Engineer: A glutamate on one of the target's helices sits among hydrophobic side chains, hydrogen-bonded to a nanobody's CDR1. The target is a pentatricopeptide repeat-containing protein from rosids, possibly a single domain of it.

Target sequence: MGNRVDEAGSLWNMVLHTHSRSISKRLFSRMISLFYHHSMPDKIIEVFADMEELCVRPDENTVKKVTRAFQELGEEEKQKLVLRRYMSKWKYIHFNGE

Starting nanobody: QVQLQESGGGLVQPGGSLRLSCAASGFLLFLYKMSWVRQAPGKGLEVVSDIDAFNDRTYYADSVRGRFTISRDNAKNTLYLQMNSLKPEDTAVYYCAKPPHTFLGSGEYYRGPGTQVTVSS

This is the structural model for those sequences.
Amino acid sequence: MGNRVDEAGSLWNMVLHTHSRSISKRLFSRMISLFYHHSMPDKIIEVFADMEELCVRPDENTVKKVTRAFQELGEEEKQKLVLRRYMSKWKYIHFNGE
Amino acid sequence: QVQLQESGGGLVQPGGSLRLSCAASGFLLFLYKMSWVRQAPGKGLEVVSDIDAFNDRTYYADSVRGRFTISRDNAKNTLYLQMNSLKPEDTAVYYCAKPPHTFLGSGEYYRGPGTQVTVSS
Repeated sequence: MGNRVDEAGSLWNMVLHTHSRSISKRLFSRMISLFYHHSMPDKIIEVFADMEELCVRPDENTVKKVTRAFQELGEEEKQKLVLRRYMSKWKYIHFNGE
Repeated sequence: QVQLQESGGGLVQPGGSLRLSCAASGFLLFLYKMSWVRQAPGKGLEVVSDIDAFNDRTYYADSVRGRFTISRDNAKNTLYLQMNSLKPEDTAVYYCAKPPHTFLGSGEYYRGPGTQVTVSS
């Protein structure tokens, strides 16, 4: 009897944790998309830094927007370092930092 | 997790030079404004120098302007403070610091354990 209450409590906490991370990831992605649409590359990078500090892993589309933001700012070295850190397992090489 | 480790402190004579290093792990250093702060004996924390996240603009406290240079190596994820023409009043524990992110209005102020700089004859 007590073991089932503890198990239910543990599952509930896991669901809350999973939903919180899922919701947080979507919020970050929406904010980055908003700033991307409004051509605000410095804000994109600020939100990306918040994602990293909170250990929320960016999805592929988010990394593309962030690397585009660095490209718009003329920050080719930083663009490469972001790609190395977050896209090393993907086959995308975002070339055209000219 | 976020870790910062300072090194390069020591004992030096007045007029001497030191280069402090701060190795960062768990985050991309260049995404953030980074600071060198110091605490002299019996004093509070003083921001010595800042470097901005985007444009690498630098700030120096009046007490160190012209003598200290902040820089970073993004590929090594390392922050530096070159200290020249050292004076006894530069004696302090020096910390590199990562201020909290500002977008969400919350975050953690991180600093390393610090490195002691002592300027004396």

How do they meet?

Analyst: That glutamate is Glu52, numbering each chain sequentially rather than by an antibody scheme. Binder Leu28, Phe30, Leu31 and Tyr32 cover it and the surface around target Phe48, Ala49, Phe70 and Val82. CDR2 touches target Asp42 and Ile45, while binder Lys98 forms a salt bridge with target Glu53. Every structure and binding outcome here comes from computation, with no experimental measurement behind it.

Engineer: The first candidate changes binder Phe103 to Leu, in CDR3. What happens?

Analyst: It is predicted to bind better and becomes the running best. The phenylalanine lies against target Met31 and Asp50, whereas leucine meets Asn13 and makes a backbone-to-backbone hydrogen bond with His17. Binder Leu104 also gains contact with target Leu16 and Glu53. Removing the ring may let the loop settle more comfortably.

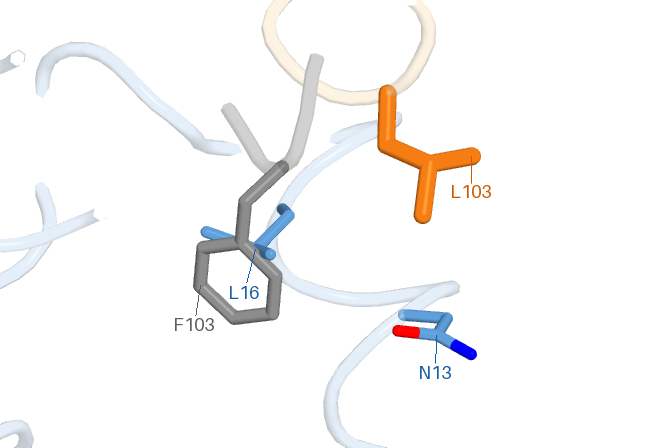
Phe103 to Leu near target Asn13 and Leu16, with the old binder laid onto the new pose, the old side chain gray, the new orange and target residues blue. In every panel, a dashed line is a polar contact in that particular model; only those that persist from model to model count as bonds in the text.

Engineer: What about Tyr32 to Asn, in CDR1?

Analyst: The calculation disfavors it. Tyrosine rests on target Ala49, Glu52 and Glu53, hydrogen-bonding to Glu52 and to the backbone of the other two. Asparagine is probably too short to do the same, though the candidate has no reliable pose to check.

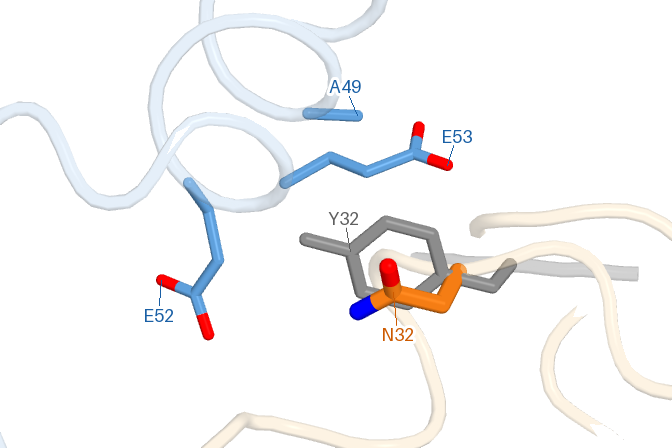
Tyr32 to Asn beside target Ala49, Glu52 and Glu53.

Engineer: And Leu28 to Ile in CDR1, together with Leu104 to Met in CDR3?

Analyst: The pair is predicted to destabilize the complex greatly. Binder Leu28 touches target Val82 and Arg85 and bonds through its backbone to Glu52, while binder Leu104 covers target Leu16, Glu53 and Leu54. Neither replacement can be placed with confidence. Both remain hydrophobic, which suggests that shape matters, but neither can be blamed alone.

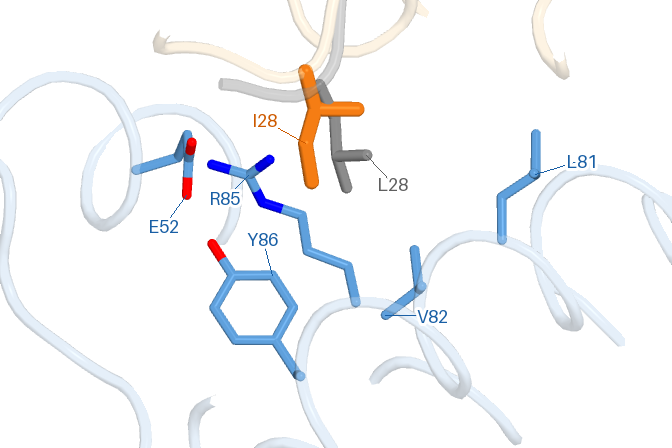
Leu28 to Ile among target Glu52, Leu81, Val82, Arg85 and Tyr86.

Engineer: Suppose Leu28 to Asn comes with His101 to Glu, in CDR3.

Analyst: That candidate is predicted to bind worse, and its pose is uncertain. Asparagine would put a polar group where leucine meets target Val82. Binder His101 hydrogen-bonds to target Asp50 and, through its backbone, Glu53, so glutamate would face like charges. Either mutation could be responsible.

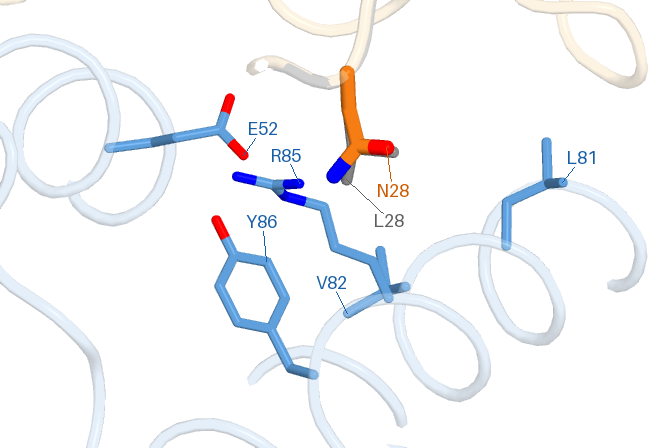
Leu28 to Asn, laid onto the earlier pose, near target Glu52, Val82 and Arg85.

Engineer: How does Leu31 to Asp fare, in CDR1?

Analyst: It is predicted to impair binding severely. Leucine sits against target Phe48 and Ala49. No dependable pose emerges for aspartate, but burying a charge on that nonpolar surface would probably cost it water without supplying a partner.

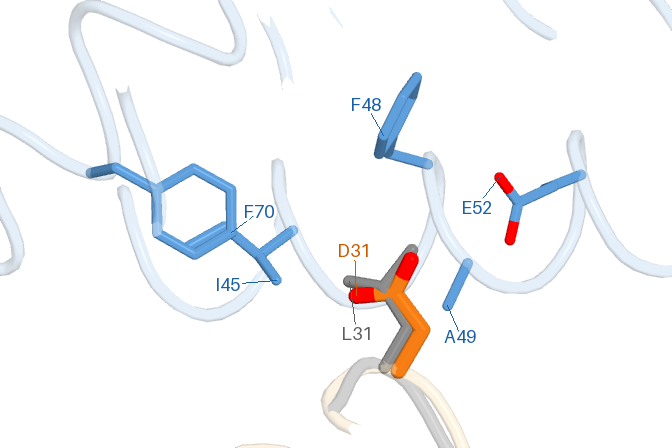
Leu31 to Asp, laid onto the earlier pose, with target Ile45, Phe48, Ala49, Glu52 and Phe70.

Engineer: And the opposite charge, Leu31 to Arg?

Analyst: It is strongly disfavored by the calculation too, with no trustworthy placement. The target has acidic residues nearby, yet leucine's immediate partners are nonpolar, and a long, charged side chain seems a poor match for them.

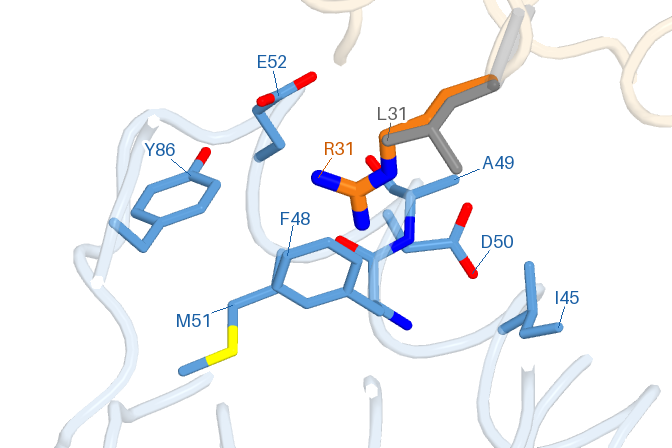
Leu31 to Arg, laid onto the earlier pose, near target Phe48, Ala49, Asp50 and Glu52.

Engineer: What does Leu31 to Phe do?

Analyst: It is predicted to bind far worse. Its contacts cannot be assigned confidently, but hydrophobicity alone is apparently not enough. The space beside target Phe48 and Ala49 may fit leucine while excluding a rigid ring.

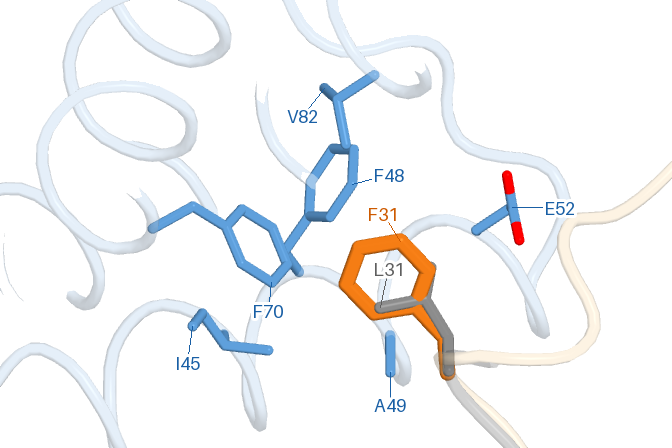
Leu31 to Phe, laid onto the earlier pose, among target Ile45, Phe48, Ala49 and Phe70.

Engineer: Next is Gly26 to Asp, also in CDR1.

Analyst: Predicted binding is about unchanged, so the running best stays. Glycine's backbone hydrogen-bonds to target Arg85, whereas aspartate only grazes that residue and forms no salt bridge. Binder Leu28 and Tyr32 lose their hydrogen bonds to target Glu52, while binder Leu31 gains contact with it. The contacts don't explain why this comes out even.

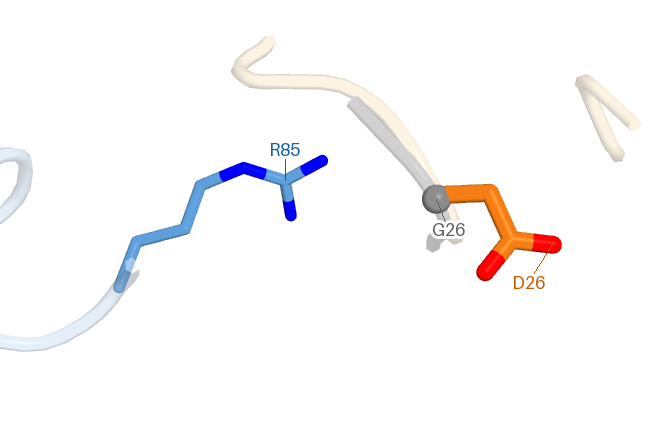
Gly26 to Asp beside target Arg85.

Engineer: What about Phe30 to Trp, in the same loop?

Analyst: The calculation has no real preference, and the mutation is not kept. Phenylalanine lies on target Phe70, Lys78 and Leu81. Tryptophan trades Phe70 for Val82 and adds a backbone hydrogen bond to Lys78. The pose shifts, bringing binder Val2 and Phe27 onto target Glu53 but breaking hydrogen bonds to Glu52, so gains and losses may cancel.

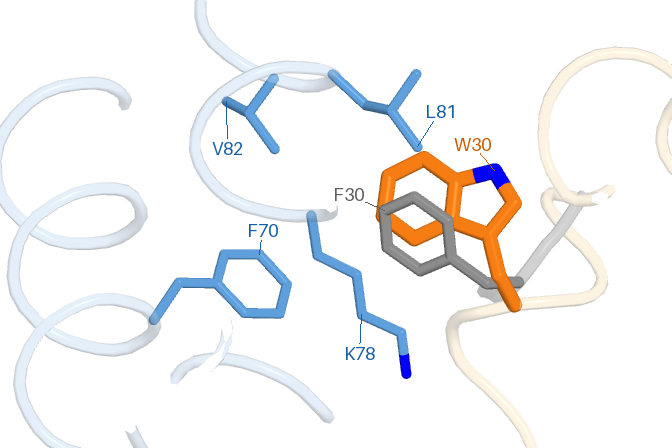
Phe30 to Trp with target Phe70, Lys78, Leu81 and Val82.

Engineer: Now take Phe27 to Gln in CDR1, with Phe54 to Lys in CDR2.

Analyst: Together they are predicted to improve binding greatly, and both join Leu103 in the running best. Binder position 27 only skims the target before and after. Position 54 moves from target Ile45 to Asp42, where a positive charge plausibly suits the acidic surroundings, although no salt bridge appears. Elsewhere, binder Leu31 gains contact with target Glu52, while binder Tyr32 and Leu103 lose hydrogen bonds to target Glu52 and His17, respectively. The credit belongs to the pair.

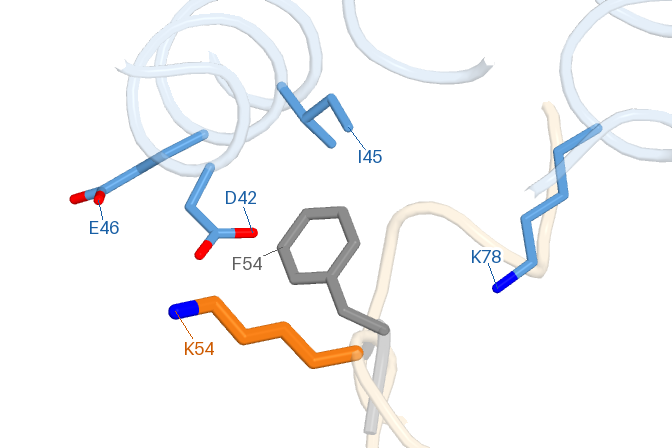
Phe54 to Lys near target Asp42, Ile45, Glu46 and Lys78.

Engineer: On that background, what does Leu31 to Asn give?

Analyst: It is predicted to destabilize the complex sharply. Asparagine still touches target Phe48 and Ala49 and even hydrogen-bonds to Glu52, so the contacts alone don't account for the loss. A likely reason is that the new bond cannot repay the cost of burying a polar amide in leucine's place.

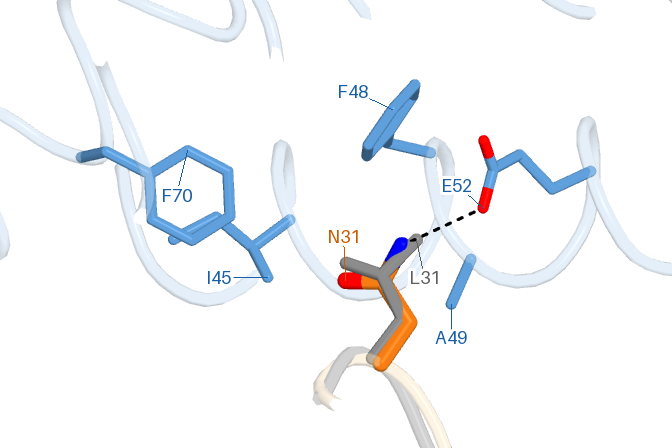
Leu31 to Asn among target Ile45, Phe48, Ala49, Glu52 and Phe70.

Engineer: And Lys54 to Ala?

Analyst: That is predicted to bind worse. Contact with target Asp42 disappears, and a new backbone hydrogen bond to Lys78, plus extra CDR1 packing, apparently fails to compensate. This supports a contribution from the lysine side chain, though it doesn't show how much binder Gln27 adds.

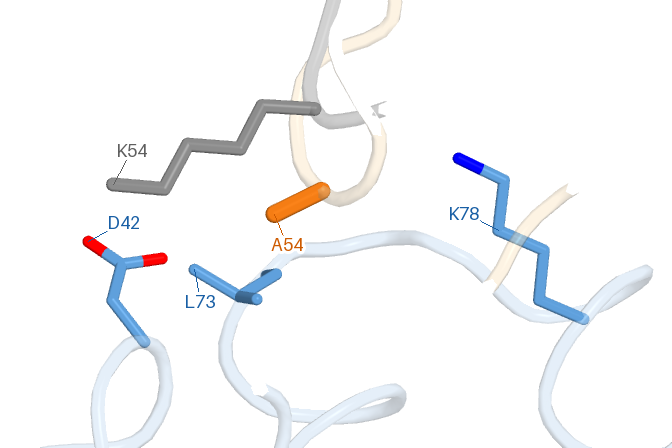
Lys54 to Ala with target Asp42, Leu73 and Lys78.

Engineer: Back in CDR3, how does Leu103 to Gly compare?

Analyst: It is predicted to bind about equally well, and leucine stays. In the running best, leucine contacts target Asn13 and Leu16, while glycine hardly reaches Leu16 and His17. Since the side chain seems dispensable, the earlier gain here may owe more to losing phenylalanine than to adding leucine.

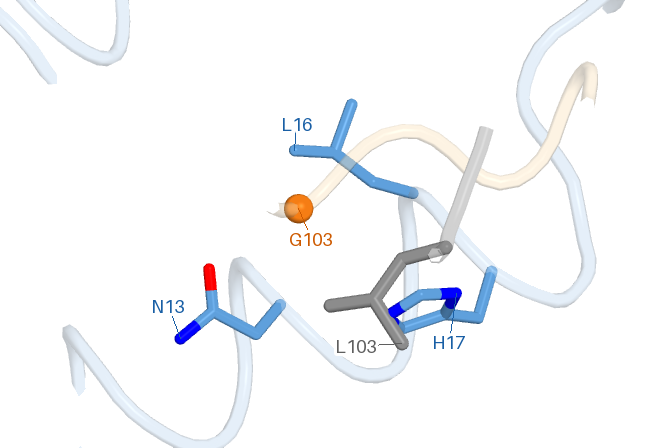
Leu103 to Gly near target Asn13, Leu16 and His17, with the old binder laid onto the new pose.

Engineer: What about its neighbor, Leu104 to His?

Analyst: The calculation is indifferent, so this is not carried forward. Leucine lies across target Leu16, Ser20, Asp50 and Leu54, and histidine merely brushes His17. Either that packing is worth little, or renewed contact between binder Tyr32 and target Glu53 offsets its loss.

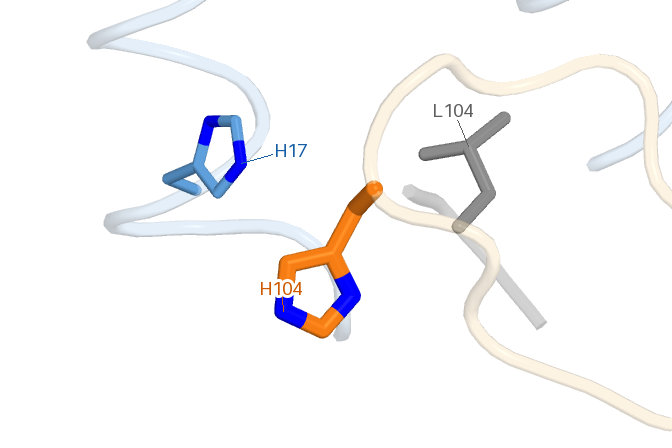
Leu104 to His beside target His17, with the old binder laid onto the new pose.

Engineer: And His101 to Ser?

Analyst: Predicted binding again holds level, leaving the running best as it is. Histidine hydrogen-bonds to target Asp50 and leans on Asp50 and Glu53, while serine keeps only a faint touch on Glu53. This stretch of CDR3 appears to contribute less than its contacts suggest.

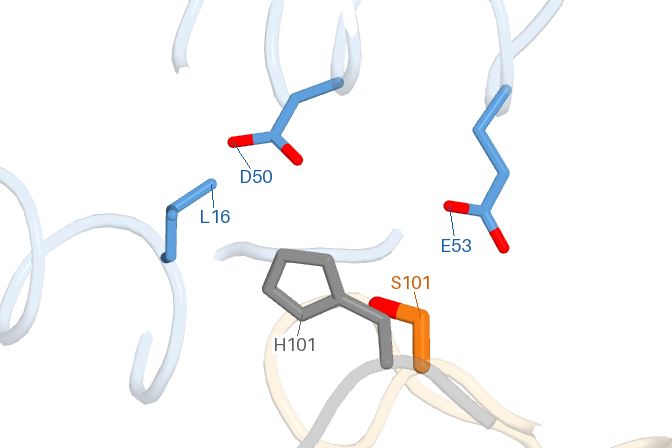
His101 to Ser with target Leu16, Asp50 and Glu53.

Engineer: What happens with Phe30 to Tyr and Leu31 to Val together?

Analyst: They are heavily disfavored by the calculation, and no convincing pose results. Tyrosine would add a hydroxyl near target Phe70, Lys78 and Leu81, and valine would shorten the reach toward Phe48, Ala49 and Glu52. The other mutations at binder position 31 make valine a suspect, but this candidate doesn't separate the two.

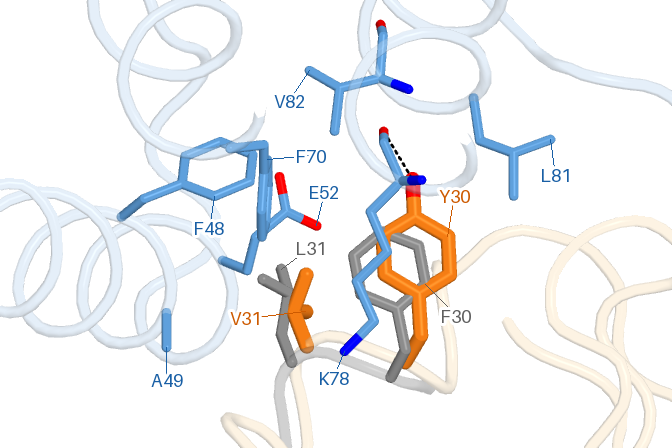
Phe30 to Tyr and Leu31 to Val among target Phe48, Ala49, Glu52, Phe70, Lys78 and Leu81.

Engineer: How about Gly26 to Tyr?

Analyst: It is predicted to stabilize the complex and is kept. Tyrosine retains the backbone hydrogen bond to target Arg85, adds hydrogen bonds to Glu52 and Tyr86, and rests against Glu52 and Cys55. Binder Tyr110 also bonds to target Glu53, and the backbone of binder Ala53 to target Lys78, although binder Leu28 leaves target Val82. A long ring with a polar tip seems to reach a surface that glycine and aspartate cannot.

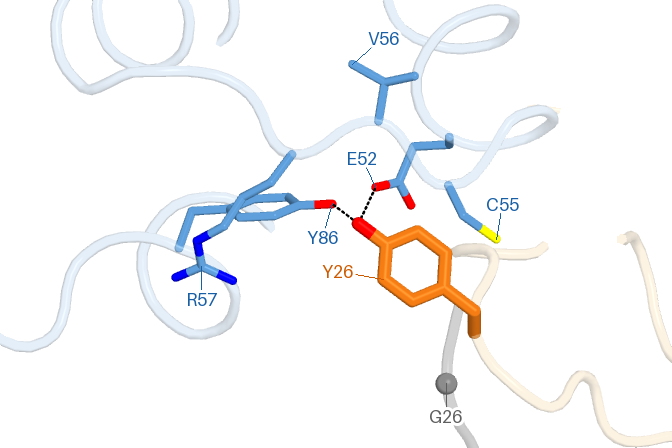
Gly26 to Tyr near target Glu52, Cys55, Val56, Arg57 and Tyr86.

Engineer: Which candidate ranks highest overall?

Analyst: That one, which carries Gly26 to Tyr, Phe27 to Gln, Phe54 to Lys and Phe103 to Leu. It is predicted to bind far better than the start, with moderate confidence in the modelled interface.

Final sequence: QVQLQESGGGLVQPGGSLRLSCAASYQLLFLYKMSWVRQAPGKGLEVVSDIDAKNDRTYYADSVRGRFTISRDNAKNTLYLQMNSLKPEDTAVYYCAKPPHTLLGSGEYYRGPGTQVTVSS

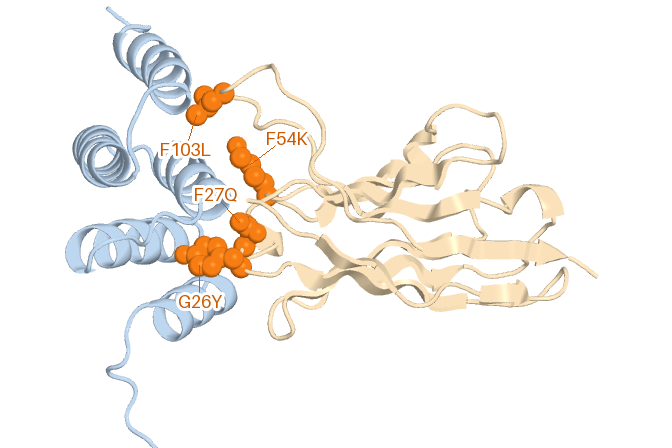
The whole final complex, with the target pale blue, the binder pale orange and side chains that differ from the start as orange spheres.

Engineer: So what does this target want from a binder?

Analyst: The predictions favor an interface carried by CDR1. Binder Leu31, against target Phe48 and Ala49, is the clearest preference. Around it, they favor an aromatic at position 30, either phenylalanine or tryptophan, Tyr32 bonding to the target backbone, and Tyr26 reaching target Glu52 and Tyr86. Binder Leu28 seems worth keeping, though its replacements come only in pairs.

Beyond that core, binder Lys98 and Tyr110 engage target Glu53, but neither is varied. Binder Gln27 and Lys54 are favored together, and lysine outranks alanine at 54, even though it is not among the final model's contacts. Binder positions 101, 103 and 104 each tolerate a smaller or more polar residue. The predictions argue against phenylalanine at 103, against shortening Tyr32 to Asn, and above all against a charged, polar or aromatic side chain at 31.